# Side-chain swaps in a minibinder against RuvC

The binder covers an exposed strand edge on the crossover junction endodeoxyribonuclease RuvC from Chlorobium phaeovibrioides, together with a neighbouring glutamate-rich helix and flanking loops that carry basic residues. The effects reported here are what a structure prediction model expects from computed structures, and real binding may differ.

Target sequence: MVVLGIDPGSLATGYGVVSGDGRESFRALSCGLIRLHPRKSHAVRVGEIYRELSELIGELKPDRVAIETAFVGKNVQSALKLGQVRGAIMALSFNSGVPIFEYAPREVKSAVTGRGGAAKEQVAFMVASMLSLSSVPKPFDVTDALGVALCDLLRCGGGQKERQTDMKGSGGGLCGWGDFVRASPDRVL

Starting binder, 64 residues: MKKDDGVKIEIEYKDNRLSVKIYDDGDDLLHMFIGDATEENIERQAKKALRIYKKYLKEKKEKQ

Computed backbone of the complex, before any changes:
Amino acid sequence: MVVLGIDPGSLATGYGVVSGDGRESFRALSCGLIRLHPRKSHAVRVGEIYRELSELIGELKPDRVAIETAFVGKNVQSALKLGQVRGAIMALSFNSGVPIFEYAPREVKSAVTGRGGAAKEQVAFMVASMLSLSSVPKPFDVTDALGVALCDLLRCGGGQKERQTDMKGSGGGLCGWGDFVRASPDRVL
Amino acid sequence: MKKDDGVKIEIEYKDNRLSVKIYDDGDDLLHMFIGDATEENIERQAKKALRIYKKYLKEKKEKQ
């Protein structure tokens, strides 16, 4: 299963594409930072994020998109700009036929480190370790995006203990967005 | 020096595997790919690296 994790931001957006089979092995396929020029209009920056992520989806064909919940401060302009970036990512996921899932920062930290209050350095270290990377990537936007993807993989695999007889007749009827919403209503944006 | 403001590209080809890592001059990871060293992957990663490099040069020039 391949997951595209995204750490959205109006000046920099992190991405990470991870493959795995639940809890046993994980591999990074791609990751990086979409850095947006501060002198470009917000609309151009949003369009560039859409374009870059659309290319990644076409190339790596993820089964799922995972995005971190954004909690912004009281700056209304910053909140609106971030919301527009997140909206573009949701629209891209829909247009690509790839379901999107949202995770709170505490969920990501808990899934990766076992502690919802872990420091970003601890999250970055664990992400690099789980993916067998030769070094811890910078900036945190990159490891946060990889962490969101890992969180999604772990949560999808975490139900394994219940689904021992999988299969054709009993399980697995998740076909498209509507089925996902009914199956995981608490994660739908 | 001129190269101190550049983009660092690390390419490893080993056992039919391709690893590409692209960093800015502050060692931030702009892009990484790990996969099979197929002609398709080599071509896509070369185009990606060139696009990132051109974007970085344009942004550096506009700051000056």
């Amino acid at each position: 299963m391949v997951v595209l994790g995204i750490d959205p931001g109006s000046l920099a957006t992190g991405y990470g594409v991870v493959s795995g089979d639940g809890r046993e092995s994980f591999r990074a396929l791609s990751c990086g930072l979409i850095r947006l020029h501060p002198r470009k209009s917000h609309a151009v920056r949003v369009g560039e994020i859409y374009r870059e992520l659309s290319e990644l989806i076409g190339e790596l064909k993820p089964d799922r998109v995972a995005i971190e919940t954004a909690f912004v401060g009281k700056n209304v302009q910053s909140a609106l700009k971030l919301g527009q970036v997140r909206g573009a990512i949701m629209a891209l996921s829909f247009n690509s036929g790839v379901p999107i899932f949202e995770y709170a920062p505490r969920e990501v930290k808990s899934a990766v480190t076992g502690r919802g209050g872990a420091a970003k350095e601890q999250v970055a270290f664990m992400v690099a370790s789980m993916l067998s990377l030769s070094s811890v990537p910078k900036p945190f936007d990159v490891t946060d995006a990889l962490g969101v993807a890992l969180c999604d993989l772990l949560r999808c695999g975490g139900g394994q203990k219940e689904r021992q007889t999988d299969m054709k007749g009993s399980g697995g009827g998740l076909c498209g967005w509507g089925d996902f919403v009914r199956a995981s209503p608490d994660r739908v944006l | 020096m001129k190269k101190d403001d550049g983009v660092k590209i690390e390419i490893e080809y080993k056992d039919n595997r391709l690893s590409v890592k692209i960093y800015d001059d502050g060692d931030d990871l702009l892009h990484m790919f790990i996969g099979d060293a197929t002609e398709e992957n080599i071509e896509r990663q070369a185009k990606k690296a060139l696009r990132i490099y051109k974007k970085y040069l344009k942004e550096k020039k506009e700051k000056q």

The binder's third strand pairs with the target strand running from Leu29 to Leu33. The loop before it meets the target's Pro137 to Pro139, while the binder's helix runs past the target's glutamates toward His37. Each step makes several swaps in the parent sequence, which is the best binder so far.

1. The swaps are aspartate 28 to isoleucine and leucine 29 to glutamine in the loop, and glutamate 62 to aspartate in the helix. Asp28 forms a salt bridge with target Arg35, Leu29 rests on target Pro137, and Glu62 makes a backbone hydrogen bond to target Arg39. Predicted affinity is far lower. The binder can no longer be placed reliably, so its contacts cannot explain the drop.

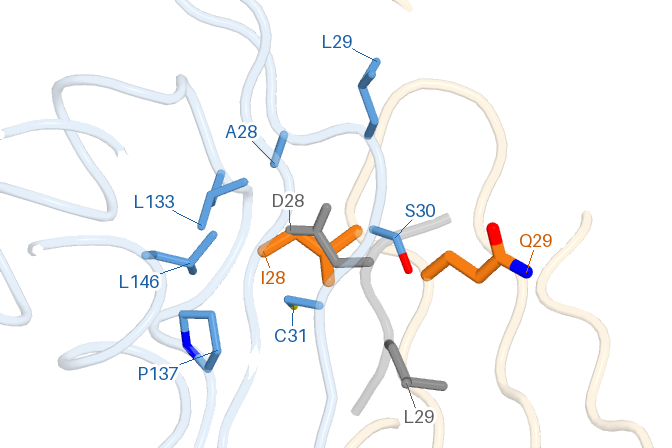
Aspartate 28 to isoleucine and leucine 29 to glutamine, with the old binder laid onto the new pose, old side chains gray, new ones orange and target residues, including Cys31 and Pro137, blue. The close-ups each come from a single predicted structure, whose polar contacts are dashed; the text counts only contacts that most of the models share.

2. This step changes aspartate 28 to isoleucine, isoleucine 34 to tyrosine and arginine 51 to isoleucine. Asp28 pairs with target Arg35, Ile34 bonds backbone to backbone with target Leu29, and Arg51 bridges target Glu52 and Glu55. The set is predicted to destabilize the complex. Tyr34 reaches target Arg27, but the salt bridges from positions 28 and 51 disappear, as do those of binder Lys48. Poorer charge pairing with the acidic helix is a likely cause.

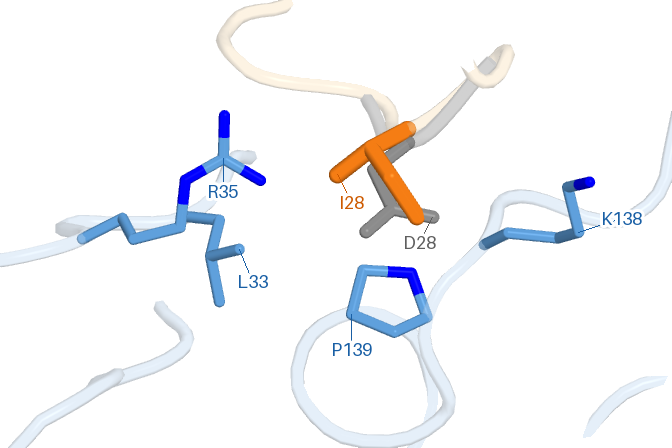
Aspartate 28 to isoleucine, beside target Arg35, Lys138 and Pro139.

3. Valine 7 to phenylalanine comes with isoleucine 34 to valine and glutamate 59 to aspartate. Val7 has no steady target contact, Ile34 pairs with target Leu29, and binder Glu59 lies against target His37. Predicted affinity is higher, and this becomes the parent sequence. The swapped positions keep the same contacts, while binder Met32 gains packing against target Ala28 and Ser30. The smaller valine may let the strand settle, though no swap is tested alone.

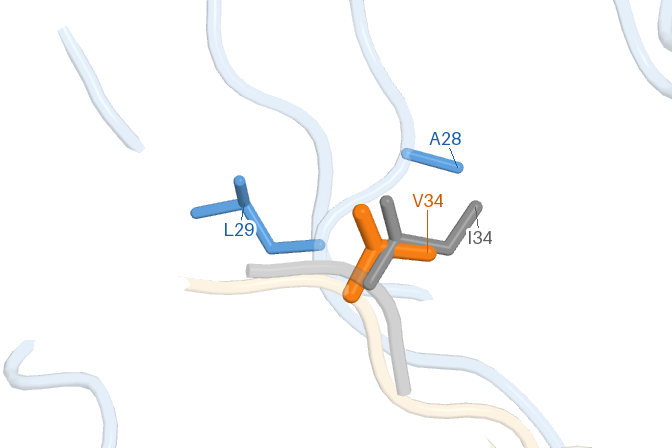
Isoleucine 34 to valine, beside target Ala28 and Leu29.

4. The swaps are methionine 32 to asparagine and aspartate 59 to asparagine. Met32 covers target Ala28, Ser30 and Cys31, and Asp59 touches target His37. Together they lower predicted affinity. Asn32 keeps the backbone bonds but packs only against Cys31, and salt bridges to target Glu48 and Glu52 are lost. A short polar side chain probably covers this strand less well.

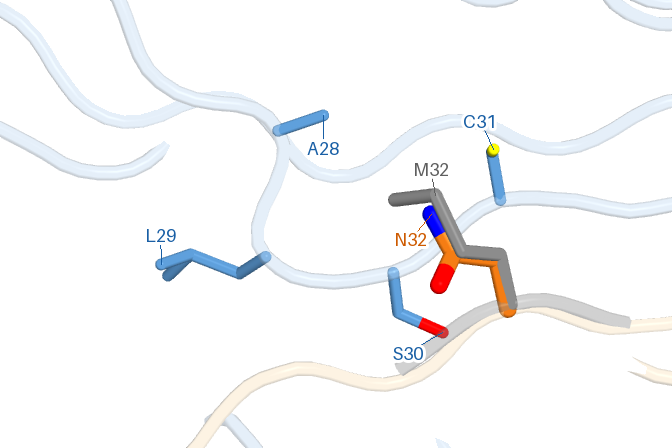
Methionine 32 to asparagine, over target Ala28 to Cys31.

5. This step changes aspartate 28 to asparagine, glutamate 62 to leucine and lysine 63 to aspartate. Asp28 contacts target Arg35, Lys138 and Pro139, Glu62 leans on target Arg39, and Lys63 has no steady partner. The swaps are predicted to stabilize the complex and are carried forward. Asn28 retains only Pro139, but Leu62 packs against target His37 and Asp63 hydrogen-bonds to it. A fuller grip on that ring may outweigh the lost salt bridge.

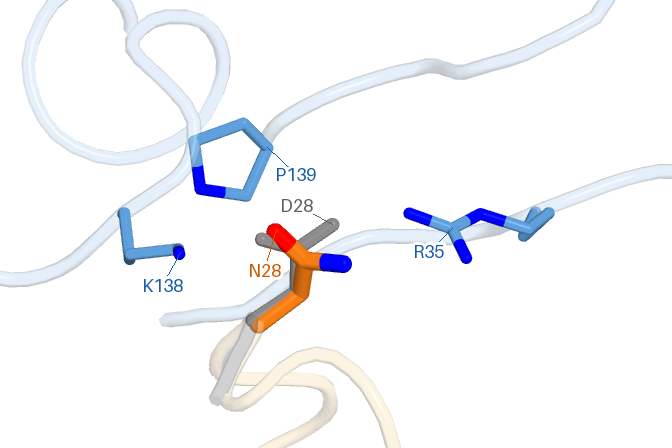
Aspartate 28 to asparagine, beside target Arg35, Lys138 and Pro139.

6. Asparagine 28 to glutamate accompanies aspartate 59 to glutamate and aspartate 63 to lysine. Asn28 sits on target Pro139, and both aspartates contact target His37. Predicted affinity is lower. Glu28 restores the salt bridge to target Arg35, but Lys63 only grazes His37, suggesting that this bridge cannot make up for a looser helix end.

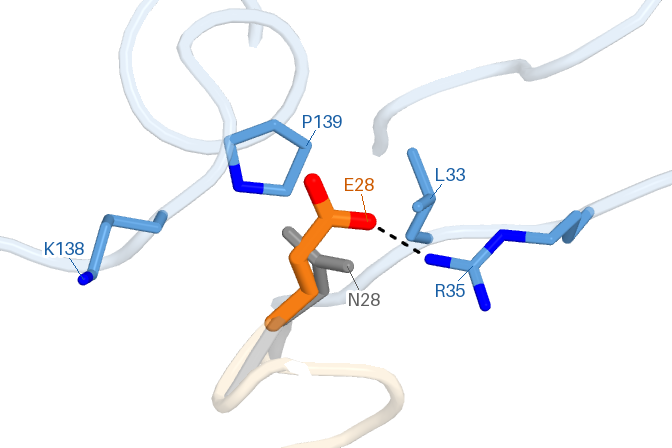
Asparagine 28 to glutamate, near target Arg35, Lys138 and Pro139.

7. The swaps are leucine 29 to tryptophan and aspartate 63 to arginine. Binder Leu29 rests on target Pro137, and Asp63 bonds to target His37. The pair is predicted to destabilize the complex. Trp29 adds contacts with target Cys31 and Leu33, whereas Arg63 lets go of His37. Losing that bond and placing a positive charge near a basic loop may cost more than the larger ring gains.

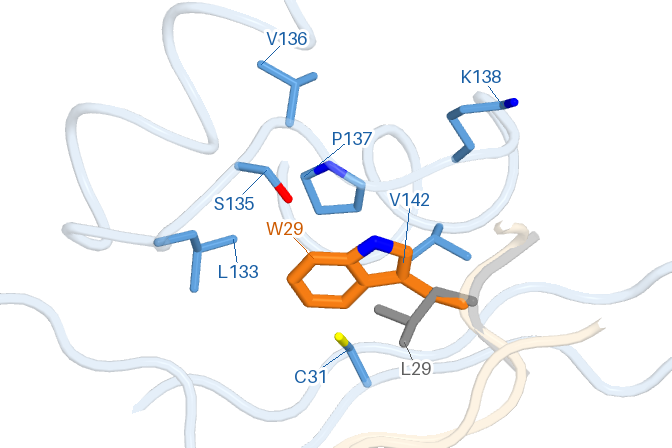
Leucine 29 to tryptophan, among target Cys31, Pro137, Lys138 and Val142.

8. This step changes lysine 21 to threonine, leucine 30 to valine and lysine 48 to arginine. The old residues bond to target Ser134, the Leu33 backbone and Glu55, respectively. Predicted affinity is essentially unchanged, and the parent sequence stays. Arg48 bridges target Glu52, Glu55 and Glu59, but Thr21 loses Ser134 and binder Lys55 comes near the like charge of target Lys40. Gains and losses may cancel.

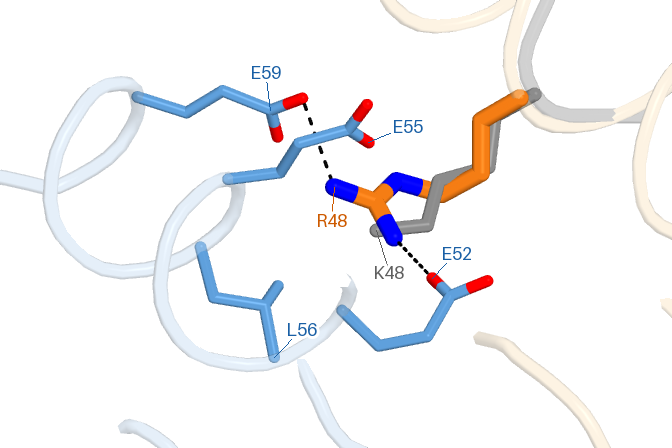
Lysine 48 to arginine, facing target Glu52, Glu55, Leu56 and Glu59.

9. Methionine 32 to histidine and phenylalanine 33 to threonine alter the pairing strand. Met32 covers target Ala28, Ser30 and Cys31, while Phe33 brushes target Leu29, Ser30 and Leu60. The result is lower predicted affinity. Thr33 bonds to the backbone of target Leu29, but His32 packs only against Cys31, and salt bridges to target Glu48 and Glu55 drop out. Reduced nonpolar cover may contribute.

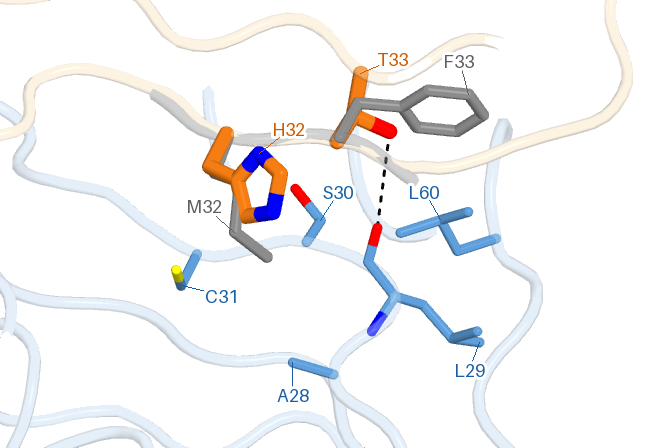
Methionine 32 to histidine and phenylalanine 33 to threonine, with target Ala28 to Cys31 and Leu60.

10. The swaps are histidine 31 to threonine and aspartate 59 to histidine. His31 hydrogen-bonds to target Tyr15, and Asp59 touches target His37. They are predicted to destabilize the complex greatly. Both contacts survive, and His59 also reaches target Arg35, yet contacts with target Ser134, Pro137 and Lys138 are lost elsewhere. Loosening at that loop may explain the drop, but which swap causes it is unclear.

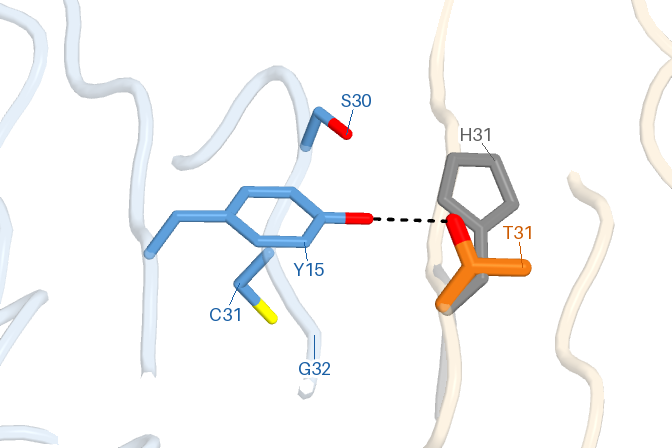
Histidine 31 to threonine, beside target Tyr15 and Ser30 to Gly32.

11. This step changes leucine 29 to phenylalanine, arginine 51 to lysine and aspartate 59 to lysine. Binder Leu29 holds target Pro137 and the Lys138 backbone, Arg51 bridges target Glu52 and Glu55, and Asp59 touches target His37. Predicted affinity is much lower. Phe29 adds packing against target Cys31 and Val142 but loses the backbone bond, and Lys51 keeps only Glu55. These losses, plus a positive Lys59 by the basic loop, are plausible causes.

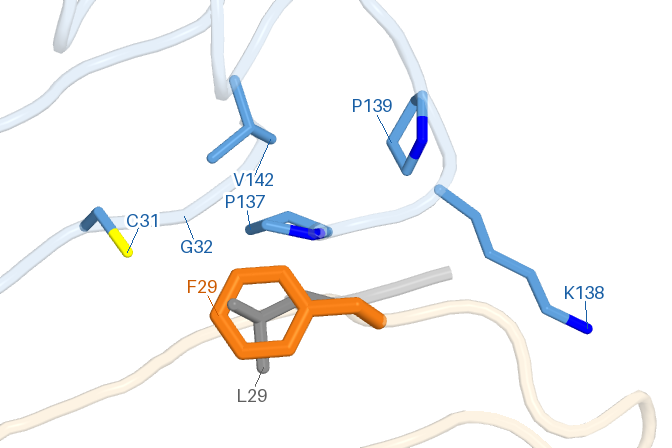
Leucine 29 to phenylalanine, among target Cys31, Pro137, Lys138 and Val142.

12. Histidine 31 to valine joins methionine 32 to tyrosine and valine 34 to tyrosine. His31 bonds to target Tyr15, while Met32 and Val34 lie along the target strand. The combination is predicted to destabilize the complex. Tyr32 keeps methionine's contacts and adds target Leu133, and Tyr34 meets target Arg27, but Val31 cannot bond to Tyr15. Extra packing apparently fails to replace the lost polar contact.

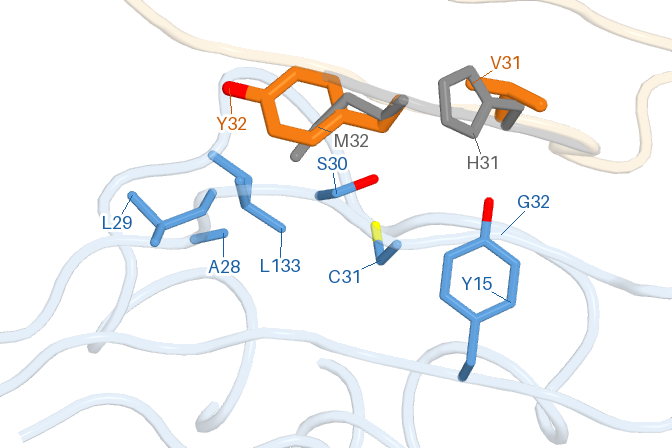
Methionine 32 to tyrosine and histidine 31 to valine, near target Tyr15, Cys31 and Leu133.

13. The swaps are aspartate 24 to glutamine, arginine 44 to asparagine and aspartate 59 to tyrosine. The old residues contact target Arg35, Glu59 and His37, respectively. Predicted affinity comes out lower. Tyr59 spreads over target Leu36, His37 and Lys40, but Gln24 and Asn44 scarcely reach their partners. Removing the salt bridge between Asp24 and Arg35 may be part of the cost.

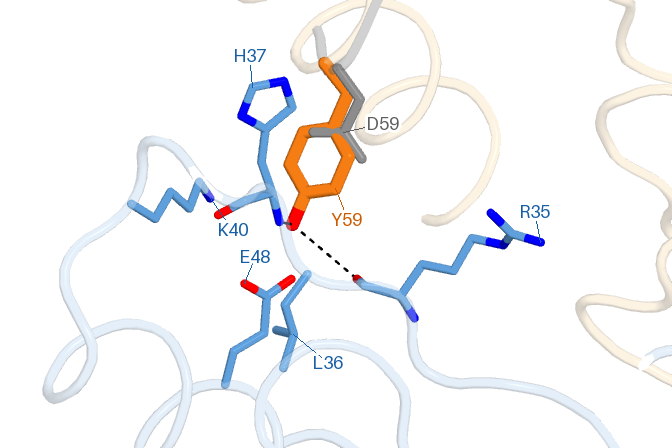
Aspartate 59 to tyrosine, beside target Arg35, Leu36, His37 and Lys40.

14. Tyrosine 13 to isoleucine and isoleucine 22 to valine fall in the binder's first and second strands, where neither old residue steadily touches the target. Predicted affinity is slightly higher, giving a new parent sequence. The new residues also lack target contacts, but binder Leu30 now packs against target Leu33. Any benefit is probably indirect, through a small adjustment of the binder's sheet.

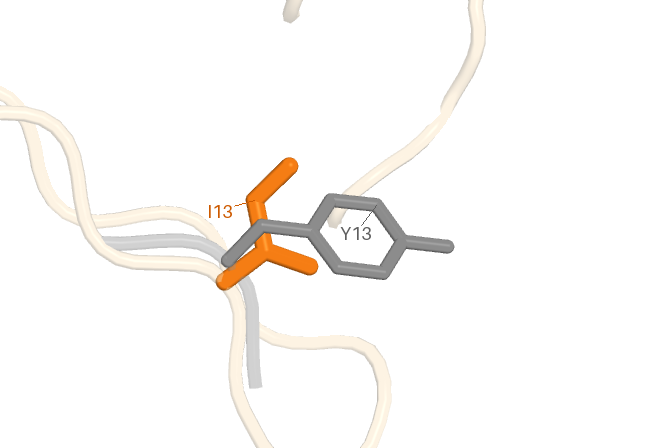
Tyrosine 13 to isoleucine, with no target residue close enough to draw.

15. This step changes asparagine 28 to valine, methionine 32 to histidine and aspartate 59 to glutamate. Asn28 touches target Pro139, Met32 covers the target strand, and Asp59 meets target His37. The swaps are predicted to destabilize the complex. Val28 shifts to target Arg35 and binder Glu59 stays on His37. His32 again gives up packing against target Ala28 and Ser30, a likely contributor.

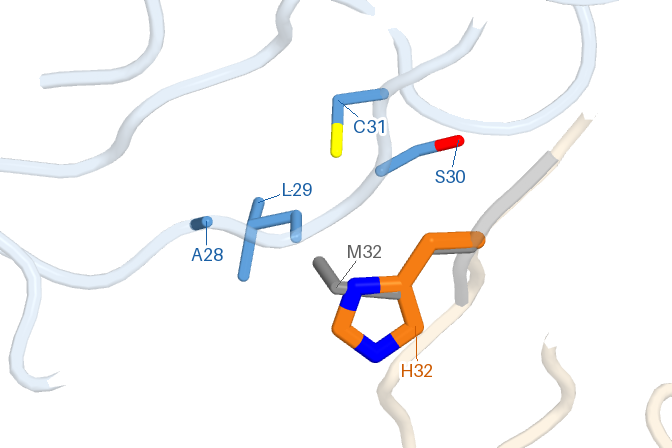
Methionine 32 to histidine, over target Ala28 to Cys31.

16. Serine 19 to threonine in the second strand and lysine 58 to glutamate in the helix replace residues with no lasting target contact. Predicted affinity stays about level, so the parent sequence is retained. Glu58 forms a salt bridge with target Lys40, a gain perhaps offset by reduced packing from binder Leu30 and Met32.

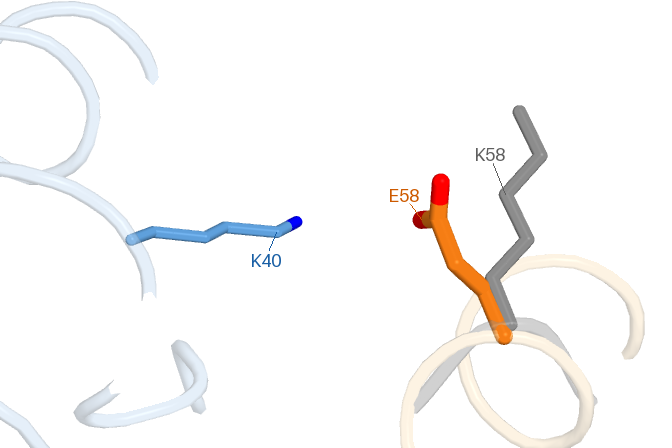
Lysine 58 to glutamate, beside target Lys40.

17. The swaps are aspartate 24 to glutamate, leucine 30 to isoleucine and valine 34 to methionine. The old residues pair with target Arg35, Leu33 and Leu29, respectively. Predicted affinity is slightly lower. All three pairings persist, but contacts with target Ala28, Lys138 and Pro139 slip elsewhere, suggesting a marginally poorer fit.

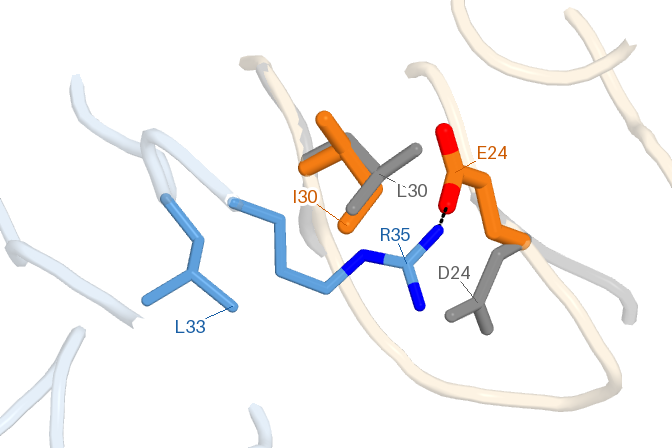
Leucine 30 to isoleucine and aspartate 24 to glutamate, beside target Leu33 and Arg35.

The best design comes from step 14 and has far higher predicted affinity than the start. It carries Phe7, Val34 and Asp59 from step 3, Asn28, Leu62 and Asp63 from step 5, and Ile13 and Val22 from step 14.

Final binder: MKKDDGFKIEIEIKDNRLSVKVYDDGDNLLHMFVGDATEENIERQAKKALRIYKKYLKDKKLDQ

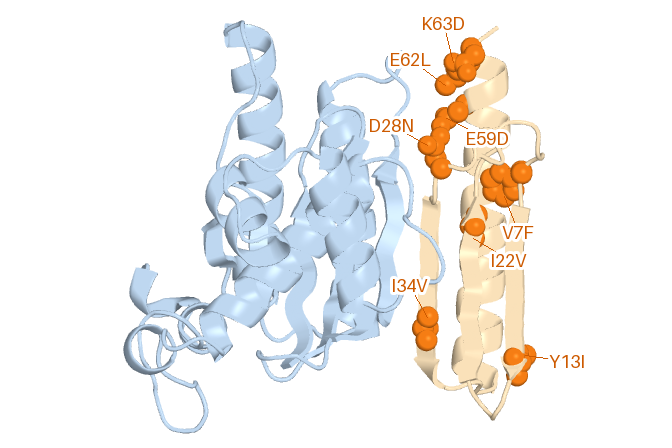
The final complex, with the target pale blue, the binder pale orange and side chains that differ from the start as orange spheres.

Because swaps always come in groups, the preferences of single positions are inferred. The predictions favor a binder strand that pairs with the target's edge through positions 30, 32 and 34. Along it they favor a hydrogen-bonding histidine at 31 for target Tyr15, a flexible nonpolar methionine at 32 and a compact valine at 34. In the binder's loop, they favor an acidic residue at 24 for target Arg35, a small polar residue at 28, and leucine at 29 against target Pro137 with its backbone bond to Lys138 intact.

On the binder's helix, the predictions favor basic side chains at 48 and 51, especially Arg51, facing the target's glutamates, followed by Asp59, Leu62 and Asp63 around target His37. They disfavor designs with positive charge at 59 or 63, asparagine or histidine at 32, or large aromatic rings at 29, 32, 34 or 59, even where those rings add contacts.